Reshaping a nanobody against a thioesterase superfamily protein in silico

The target is a thioesterase superfamily protein from Pseudomonadota, and the sequence used here may be one domain of it. Many members of this superfamily cleave thioester bonds, such as those joining acyl groups to coenzyme A. The binder is a nanobody, a single antibody domain that reaches its target mainly through three loops, CDR1, CDR2 and CDR3. Every structure and every binding outcome described here was computed, not measured.

Target sequence: MILNDLKSVAEDLVQRPGSHAGCMVCGDDSLLGLKFQGGAEGVETRLRASRLWQGYDRILHGGMICSLLDAAMTHCLFRHGVEAMTADLQVRFLKPVPCDTELQLRATLLEQRRNLYRLSAELADDTGILARAEARFIQGVAA
Starting nanobody sequence: QVQLQESGGGLVQPGGSLRLSCAASGTDYIIATRGWYRQAPGKERELVASILLNGIADYAESVEGRFTISRDNVKNTLYLQMNSLKPEDTAMYYCRDIARNSWGQGTQVTVSS

Predicted complex (target, then binder):
């Protein structure tokens, strides 16, 4: 496991660009208010997901899981100085994700080719990985 | 099927220099985050230096000021310039693709008079 590498640089709070201030996941006034810490592997945060976002009773909604994984990858790009939009997102749901438990959310930048960036993310608890994603992001659509 | 190949290790006198290289093959993508790790006999593998896609680098305190990590994105190659080498730098040095947690085979660095 590479948690020690993340902890050695985990004090670096990832800075969100102003164009992202209204994000439902990480915006200053959002209900989640997630802040990500940067490191050598990527970015990470911890959270307790509210039952307000449940699908089945006390199980986190699959769409909310996708939103969390996408936000983590987006912040990983911010850590690398990149603003890019999600072009595709593949999510594997491995185990039910309980609400009101401590979760770890991590993302890493795998590689770049021109304006295309490939990332992965994981949502985990003490039992292991509960969901994971891979995605492609494309830079340069602002104009 | 990304493969990492280290080179540049060897025997060197204290105070000397070496430059390690790690070539990535099997892809035309630029590997985003890589690092150098080392393992001395009887010790655990430790991070020496890492570097992000944007060039931000981090160093173990024991090597700061003496070692420099760098990258060549055209060649998809990672470097470790090691100056002012000390006997305690003797170890097997490993290149790592941090995001994929994949390792090269290692290159031996031995600092001895």
């Amino acid at each position: 496991m590479i948690l020690n590498d993340l902890k050695s640089v985990a004090e670096d709070l990832v800075q969100r660009p102003g164009s992202h201030a209204g994000c439902m996941v990480c915006g200053d006034d959002s209900l989640l208010g997630l802040k990500f810490q940067g490191g050598a592997e990527g970015v990470e945060t911890r959270l307790r997901a509210s039952r307000l976002w449940q699908g089945y009773d006390r199980i986190l909604h699959g769409g909310m899981i996708c939103s969390l994984l996408d936000a983590a990858m987006t912040h990983c790009l911010f850590r690398h100085g990149v603003e890019a939009m999600t072009a595709d997102l593949q999510v594997r749901f491995l185990k039910p994700v309980p609400c009101d438990t401590e979760l770890q959310l991590r993302a890493t930048l795998l590689e770049q080719r021109r304006n295309l960036y490939r990332l992965s993310a994981e949502l985990a608890d003490d039992t292991g990985i509960l969901a994971r994603a891979e995605a492609r992001f494309i830079q340069g659509v602002a104009a | 099927q990304v493969q990492l190949q280290e080179s540049g290790g060897g025997l060197v006198q204290p105070g000397g220099s070496l430059r390690l290289s790690c070539a990535a093959s099997g892809t035309d993508y630029i590997i985003a985050t890589r690092g150098w790790y080392r393992q001395a006999p009887g010790k655990e593998r430790e991070l020496v230096a890492s570097i992000l896609l944007n060039g931000i680098a981090d160093y173990a305190e024991s090597v700061e000021g003496r070692f420099t990590i760098s990258r060549d994105n055209v060649k998809n190659t990672l470097y470790l310039q090691m100056n002012s080498l000390k006997p305690e730098d003797t170890a097997m040095y490993y290149c790592r693709d941090i995001a994929r947690n994949s390792w090269g085979q290692g290159t031996q660095v031995t600092v001895s008079s």

Residues are numbered straight along each chain as shown. The site on the target centers on strand residues T108 to R113, with Y117 and R118 close by. Beside them lie the helix residues R79 and H80 and the loop residues L6, A40, E41 and G81. The surface is mixed: L109 and L110 are greasy, E41 and E111 are negative, and R79, R113 and R118 are positive.

In the starting nanobody, CDR1 and CDR3 lay along the strand residues, while CDR2 covered R79, H80 and part of the strand region. D28 formed a salt bridge with the target's R113, and R100 formed one with E111. Each mutant below was built on the reference, meaning the best design so far, and a mutant replaced the reference only if it was predicted to bind better.

The first mutant carried I30R in CDR1. The binder's I30 shared a backbone-to-backbone hydrogen bond with the target's Q112. The likely effect of I30R was that binding got weaker, so the reference stayed as it was. The model did not settle on a placement for R30, so its new contacts are unknown. A long, charged arginine may have been harder to accommodate here than the uncharged isoleucine.

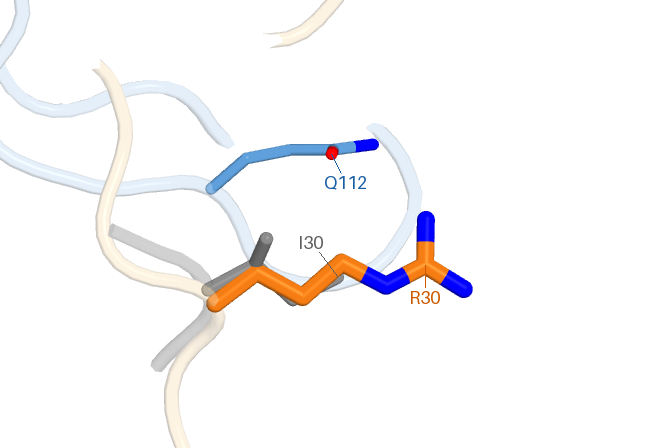
I30R in CDR1 beside the target's Q112, with the old side chain in gray, the new one in orange and the target residue in blue. In every panel, a dashed line is a polar contact in that particular model; the discussion ignores those that don't recur across predictions.

The next mutant carried L53T in CDR2. The binder's L53 rested against the target's L109, Q112 and Y117. Were the binder to take on L53T, the predicted result would be a large loss of binding, and the swap was dropped. No reliable position emerged for T53. The likely reason is that threonine, smaller and more polar, offers less greasy surface to L109 and Y117.

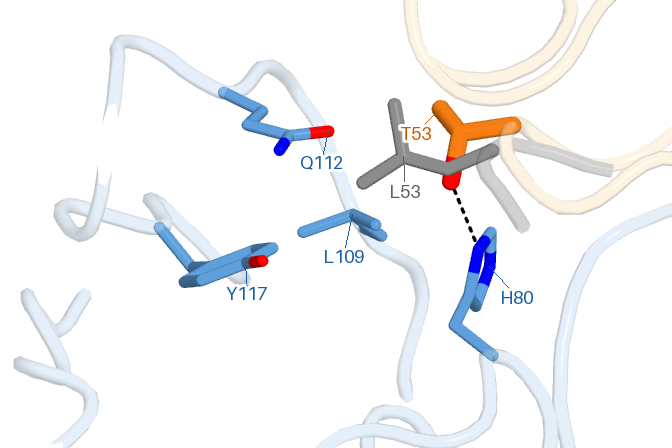
L53T in CDR2, shown with the target's H80, L109, Q112 and Y117.

L52F came next, one position earlier in CDR2. The binder's L52 lay against the target's R79 and H80. Relative to the reference, L52F was predicted to weaken the association with the target, and leucine was kept. The modelled position of F52 was too uncertain to read contacts from. The larger, rigid aromatic ring may have fitted less well than leucine.

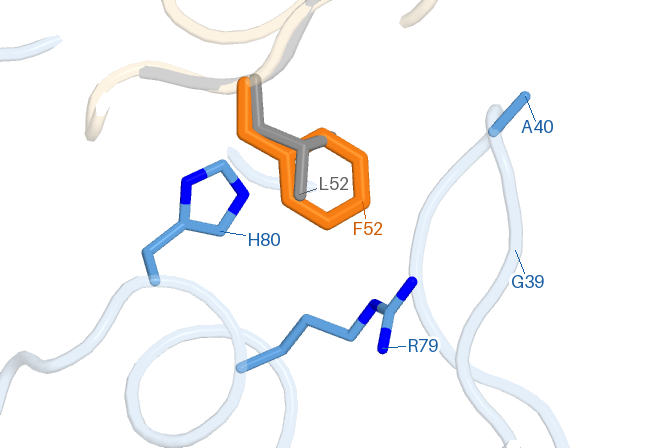
L52F in CDR2, shown with the target's G39, A40, R79 and H80.

Y29E replaced an aromatic residue in CDR1 with a negative one. The binder's Y29 touched the target's E111, Q112, R113 and R118. The Y29E variant was predicted to bind the target about as well as the reference, so the reference was left unchanged. E29 still touched E111 and R113, and the neighboring I30 now leaned on Q112. Repulsion from the negative E111 may have been offset by attraction to the positive R113.

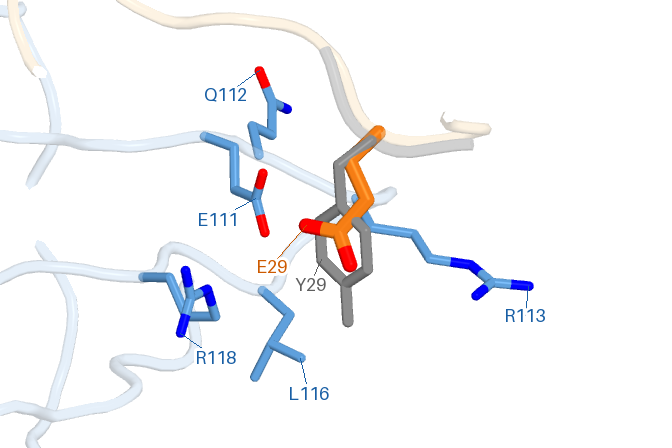
Y29E in CDR1, shown with the target's E111, Q112, R113, L116 and R118.

The following mutant joined a CDR2 swap to a CDR3 swap, N54Q/A99V. In the binder, N54 sat against the target's H80, and A99 sat against T108 and L110. Under N54Q/A99V, the predicted affinity of the binder moved sharply downward, and neither swap was kept. Neither new side chain was placed with confidence. Both are bulkier than the residues they replaced, which may have disturbed the fit, but the pair does not show which swap did the harm.

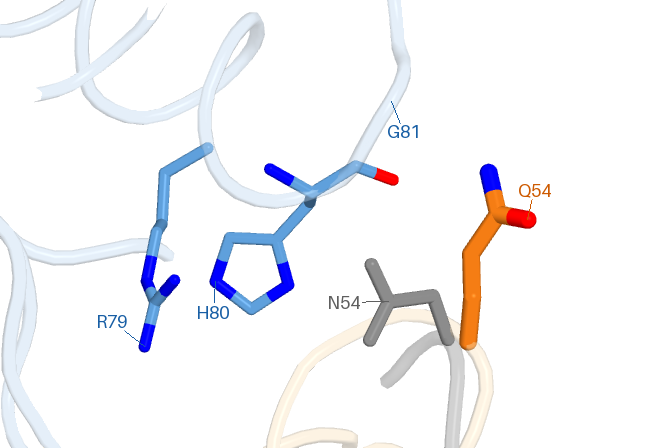
N54Q from the double mutant, laid onto the earlier design's pose, with the target's R79, H80 and G81.

A32P put a proline into CDR1. The binder's A32 touched the target's L109 and shared a backbone-to-backbone hydrogen bond with L110. Versus the reference, the A32P variant was probably the stronger binder, and it became the new reference. The hydrogen bond disappeared, but P32 now touched L109, L110 and E111. Proline's larger nonpolar surface, set against the two leucines, may have more than repaid the lost bond. Some neighboring contacts shifted too: I30 gained Q112, Y29 lost Q112 and R118, and A99 lost T108.

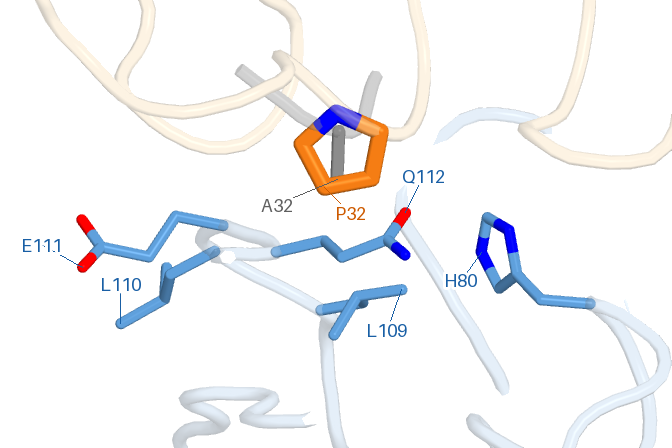
A32P in CDR1, shown with the target's H80, L109, L110, E111 and Q112.

With P32 in place, the next mutant carried I30T/A99P. The binder's I30 held its backbone hydrogen bond to the target's Q112 and also leaned on that residue, while A99 touched L110. The likely effect of I30T/A99P was that binding got stronger, and both swaps joined the reference. T30 kept the backbone bond but not the side-chain packing. P99 reached T108, L109 and L110, although R100 no longer packed on L110. The added nonpolar contact from P99 is a plausible source of the gain, but the two swaps were never tested apart.

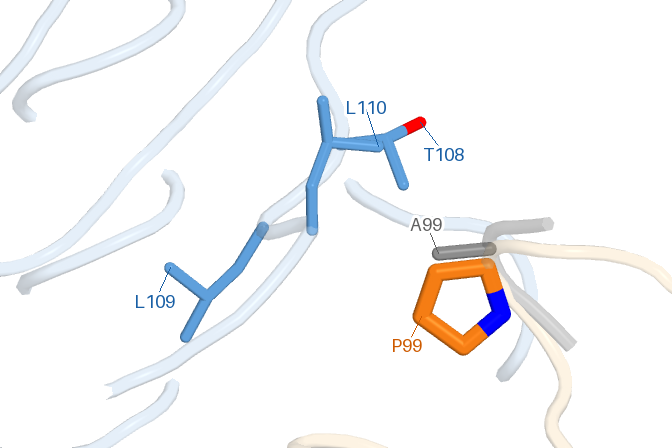
A99P in CDR3, shown with the target's T108, L109 and L110.

N54P/R100K was built on that reference. The binder's N54 side chain now hydrogen-bonded to the backbone of the target's H80 and packed on the same residue. R100 hydrogen-bonded to the backbone of L110 and paired with E111, while sitting close to the like-charged R118. Were the binder to take on N54P/R100K, the predicted result would be a large loss of binding, so both original residues remained. Neither replacement settled into a dependable position. Proline's side chain cannot form the hydrogen bond that asparagine made, which may have contributed, though the effect of R100K cannot be separated from it.

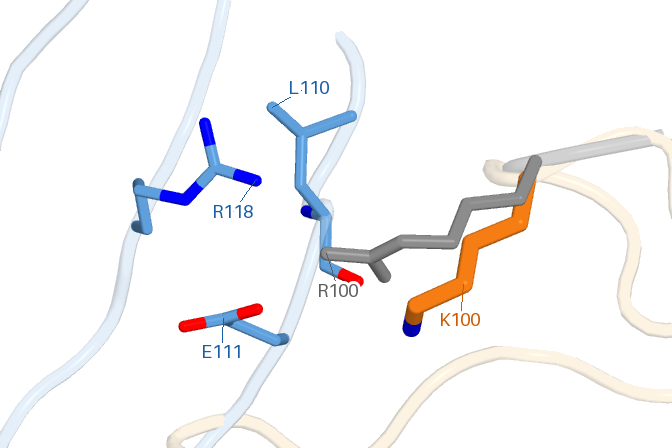
R100K from the double mutant, laid onto the earlier design's pose, with the target's L110, E111 and R118.

L52I/R96S changed CDR2 and CDR3 together. The binder's L52 covered the target's R79 and H80, and R96 formed a salt bridge with E41. Relative to the reference, L52I/R96S was predicted to weaken the association with the target greatly, and it was set aside. I52 kept the contacts with R79 and H80, while S96 held no steady contact and P99 drifted off T108. Serine has no charge to pair with E41, so the lost salt bridge may explain part of the fall, but the swaps were not separated.

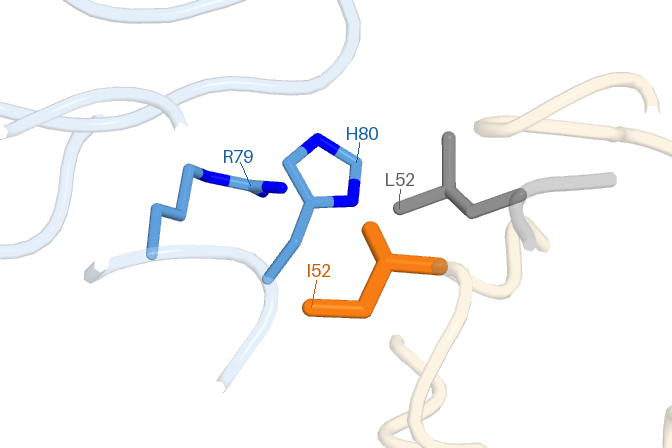
L52I in CDR2, shown with the target's R79 and H80.

The next mutant combined three swaps, R34L/R100H/N101D. The binder's R34 and N101 had no steady contact with the target. R100 still hydrogen-bonded to the backbone of L110 and paired with E111, near the positive R118. The R34L/R100H/N101D variant was predicted to bind the target more tightly than the reference, and all three swaps were carried forward. L34 and D101 still made no steady contact, and H100 packed on L110 without the salt bridge. The contacts alone do not explain the gain. Less repulsion near R118 is one possibility, but no single swap can be given the credit.

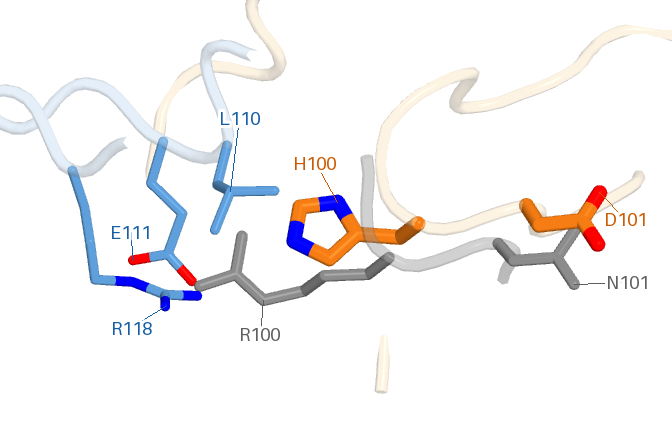
R100H and N101D in CDR3, shown with the target's L110, E111 and R118.

D28Y/P32L returned to CDR1. The binder's D28 formed a salt bridge with the target's R113, and P32 lay against L109, L110 and E111. Under D28Y/P32L, the predicted affinity of the binder moved sharply downward, and the reference stood. Neither Y28 nor L32 was placed with confidence. Tyrosine lacks the negative charge that paired with R113, a likely cost, but the share due to P32L is unknown.

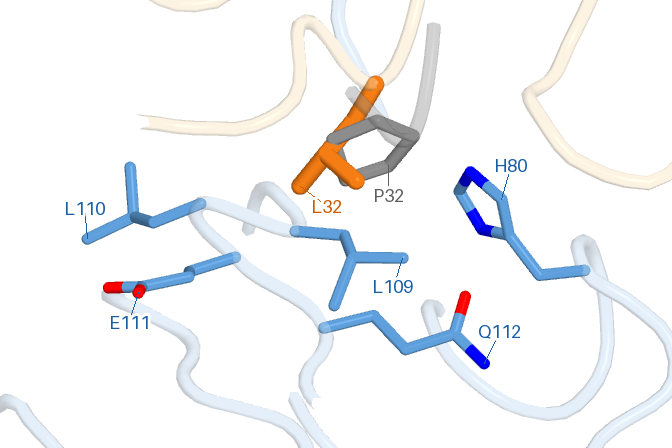
P32L in CDR1, shown with the target's H80, L109, L110, E111 and Q112.

Y29R/L53I/R96K touched all three loops. The binder's Y29 contacted the target's E111 and R113. L53 made a hydrogen bond from its backbone to H80 and packed on Q112, and R96 paired with E41. Versus the reference, the Y29R/L53I/R96K variant was probably much the weaker binder, and none of it was kept. R29 formed a salt bridge with E111 but sat close to the like-charged R113. I53 still packed on Q112 without the bond to H80, K96 held no steady contact, and P99 lost T108. H100 did gain a side-chain hydrogen bond to the backbone of L110. The several lost contacts probably outweighed the gains, though the blame cannot be divided among the swaps.

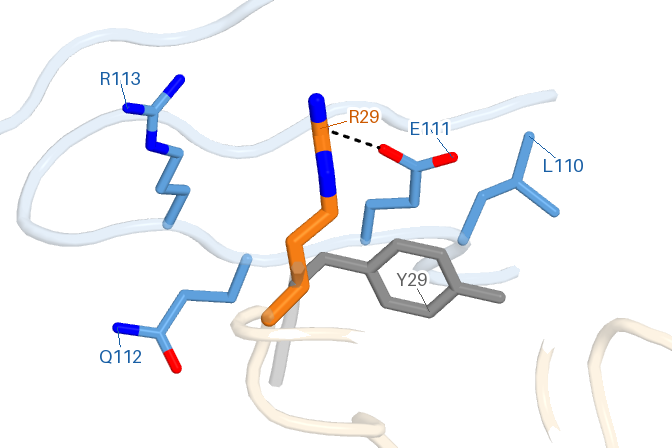
Y29R in CDR1, shown with the target's L110, E111, Q112 and R113.

G55S tested a CDR2 position where the binder's glycine had no steady contact with the target. The likely effect of G55S was that binding got neither stronger nor weaker, and glycine stayed. S55 made no steady contact either, which fits a position that does not face the target closely.

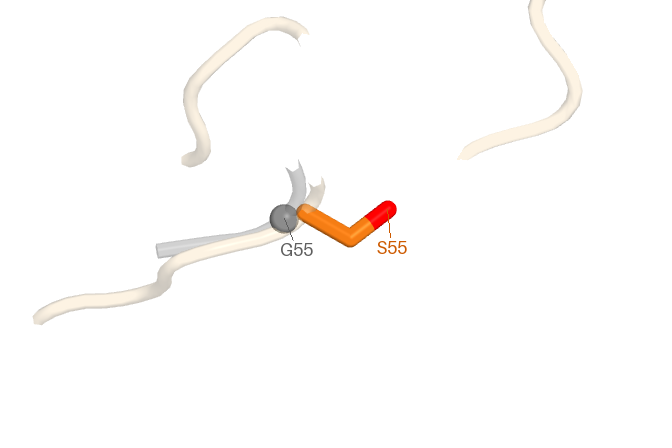
G55S in CDR2, where no target residue is close enough to be drawn.

D58E lengthened an acidic side chain in CDR2. The binder's D58 formed a salt bridge with the target's R79 and packed on L6. Were the binder to take on D58E, the predicted result would be about the same binding, so aspartate stayed. E58 kept the salt bridge but lost L6 and came close to the like-charged D12. Keeping the negative charge opposite R79 probably preserved most of what mattered.

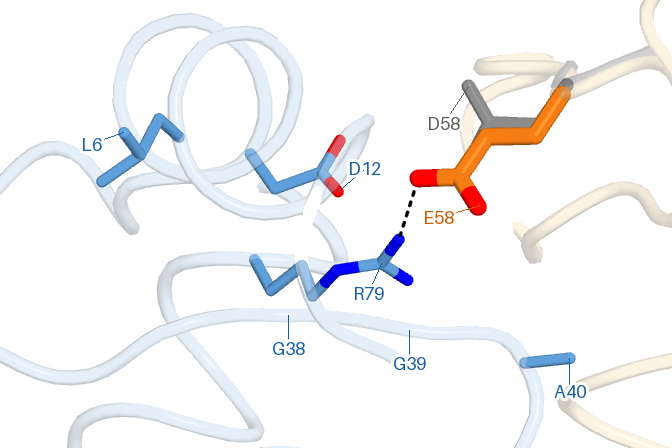
D58E in CDR2, shown with the target's L6, D12, G38, G39, A40 and R79.

P99F put a large aromatic residue in CDR3. The binder's P99 touched the target's T108, L109 and L110. Relative to the reference, P99F was predicted to weaken the association with the target greatly, and proline was retained. F99 found no trustworthy position. Phenylalanine is nonpolar too, so its size is the likelier problem.

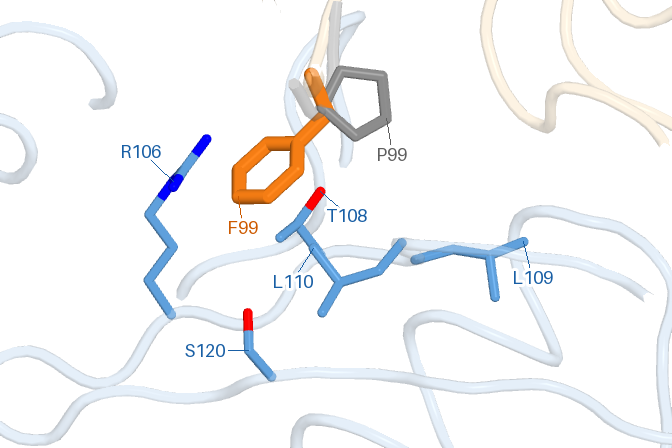
P99F in CDR3, shown with the target's R106, T108, L109, L110 and S120.

P32D/S50T/P99L altered all three loops. The binder's P32 lay against the target's L109, L110 and E111, P99 covered T108, L109 and L110, and S50 made only slight contact with L6 and A40. The P32D/S50T/P99L variant was predicted to bind the target far less tightly than the reference, and it was rejected. None of the three new side chains was placed reliably. A negative D32 near E111 and the leucines would be poorly matched, but the swaps were not tested singly.

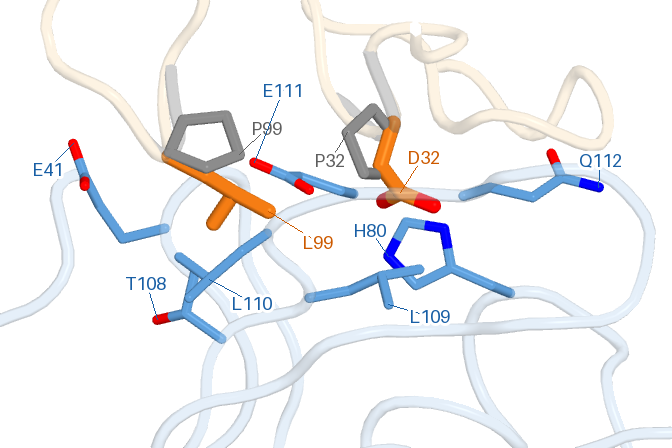
P32D and P99L from the triple mutant, laid onto the earlier design's pose, with the target's E41, H80, T108, L109, L110, E111 and Q112.

The best design overall was therefore the one carrying I30T, A32P, R34L, A99P, R100H and N101D. It was predicted to bind far better than the starting nanobody, and its modelled interface is held with moderate confidence.

Final nanobody sequence: QVQLQESGGGLVQPGGSLRLSCAASGTDYTIPTLGWYRQAPGKERELVASILLNGIADYAESVEGRFTISRDNVKNTLYLQMNSLKPEDTAMYYCRDIPHDSWGQGTQVTVSS

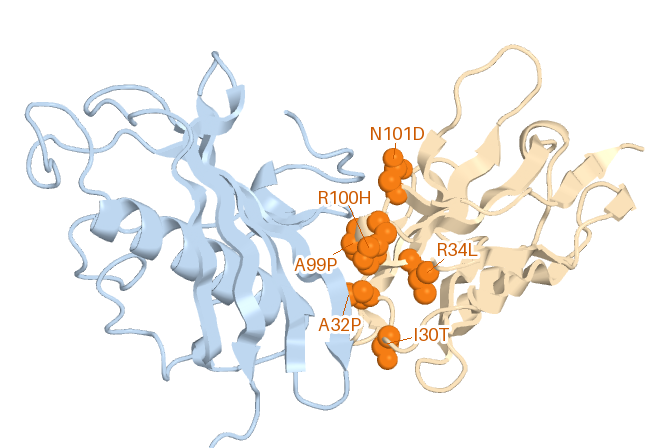
The whole final complex, with the target in pale blue, the binder in pale orange and the side chains that differ from the start as orange spheres.

For this target, the predictions favor compact, nonpolar binder residues over L109 and L110. Proline at 32 has the clearest support, since A32P helped on its own. Proline at 99 arrived alongside I30T, but phenylalanine there was costly by itself. In CDR2, leucine suits both 52 and 53: L52F and L53T each hurt alone, while isoleucine at either position was tried only in company.

Around that greasy center, charge should be matched. The final model pairs the binder's D28 with R113, D58 with R79 and R96 with E41. Glutamate also served at 58, but the losses that came with changes at 28 and 96 were always shared with other swaps. N54 appears worth keeping for its side-chain hydrogen bonds to the backbone of R79 and H80, again with that doubt. Position 30 accepted threonine within a winning pair but not arginine alone, and position 29 tolerated glutamate.

The predictions advise against bulk at 99, arginine at 30 and the loss of greasy surface at 53. They also counsel caution about placing positive charge near R113 or R118, or negative charge near E111, unless a nearby opposite charge can compensate.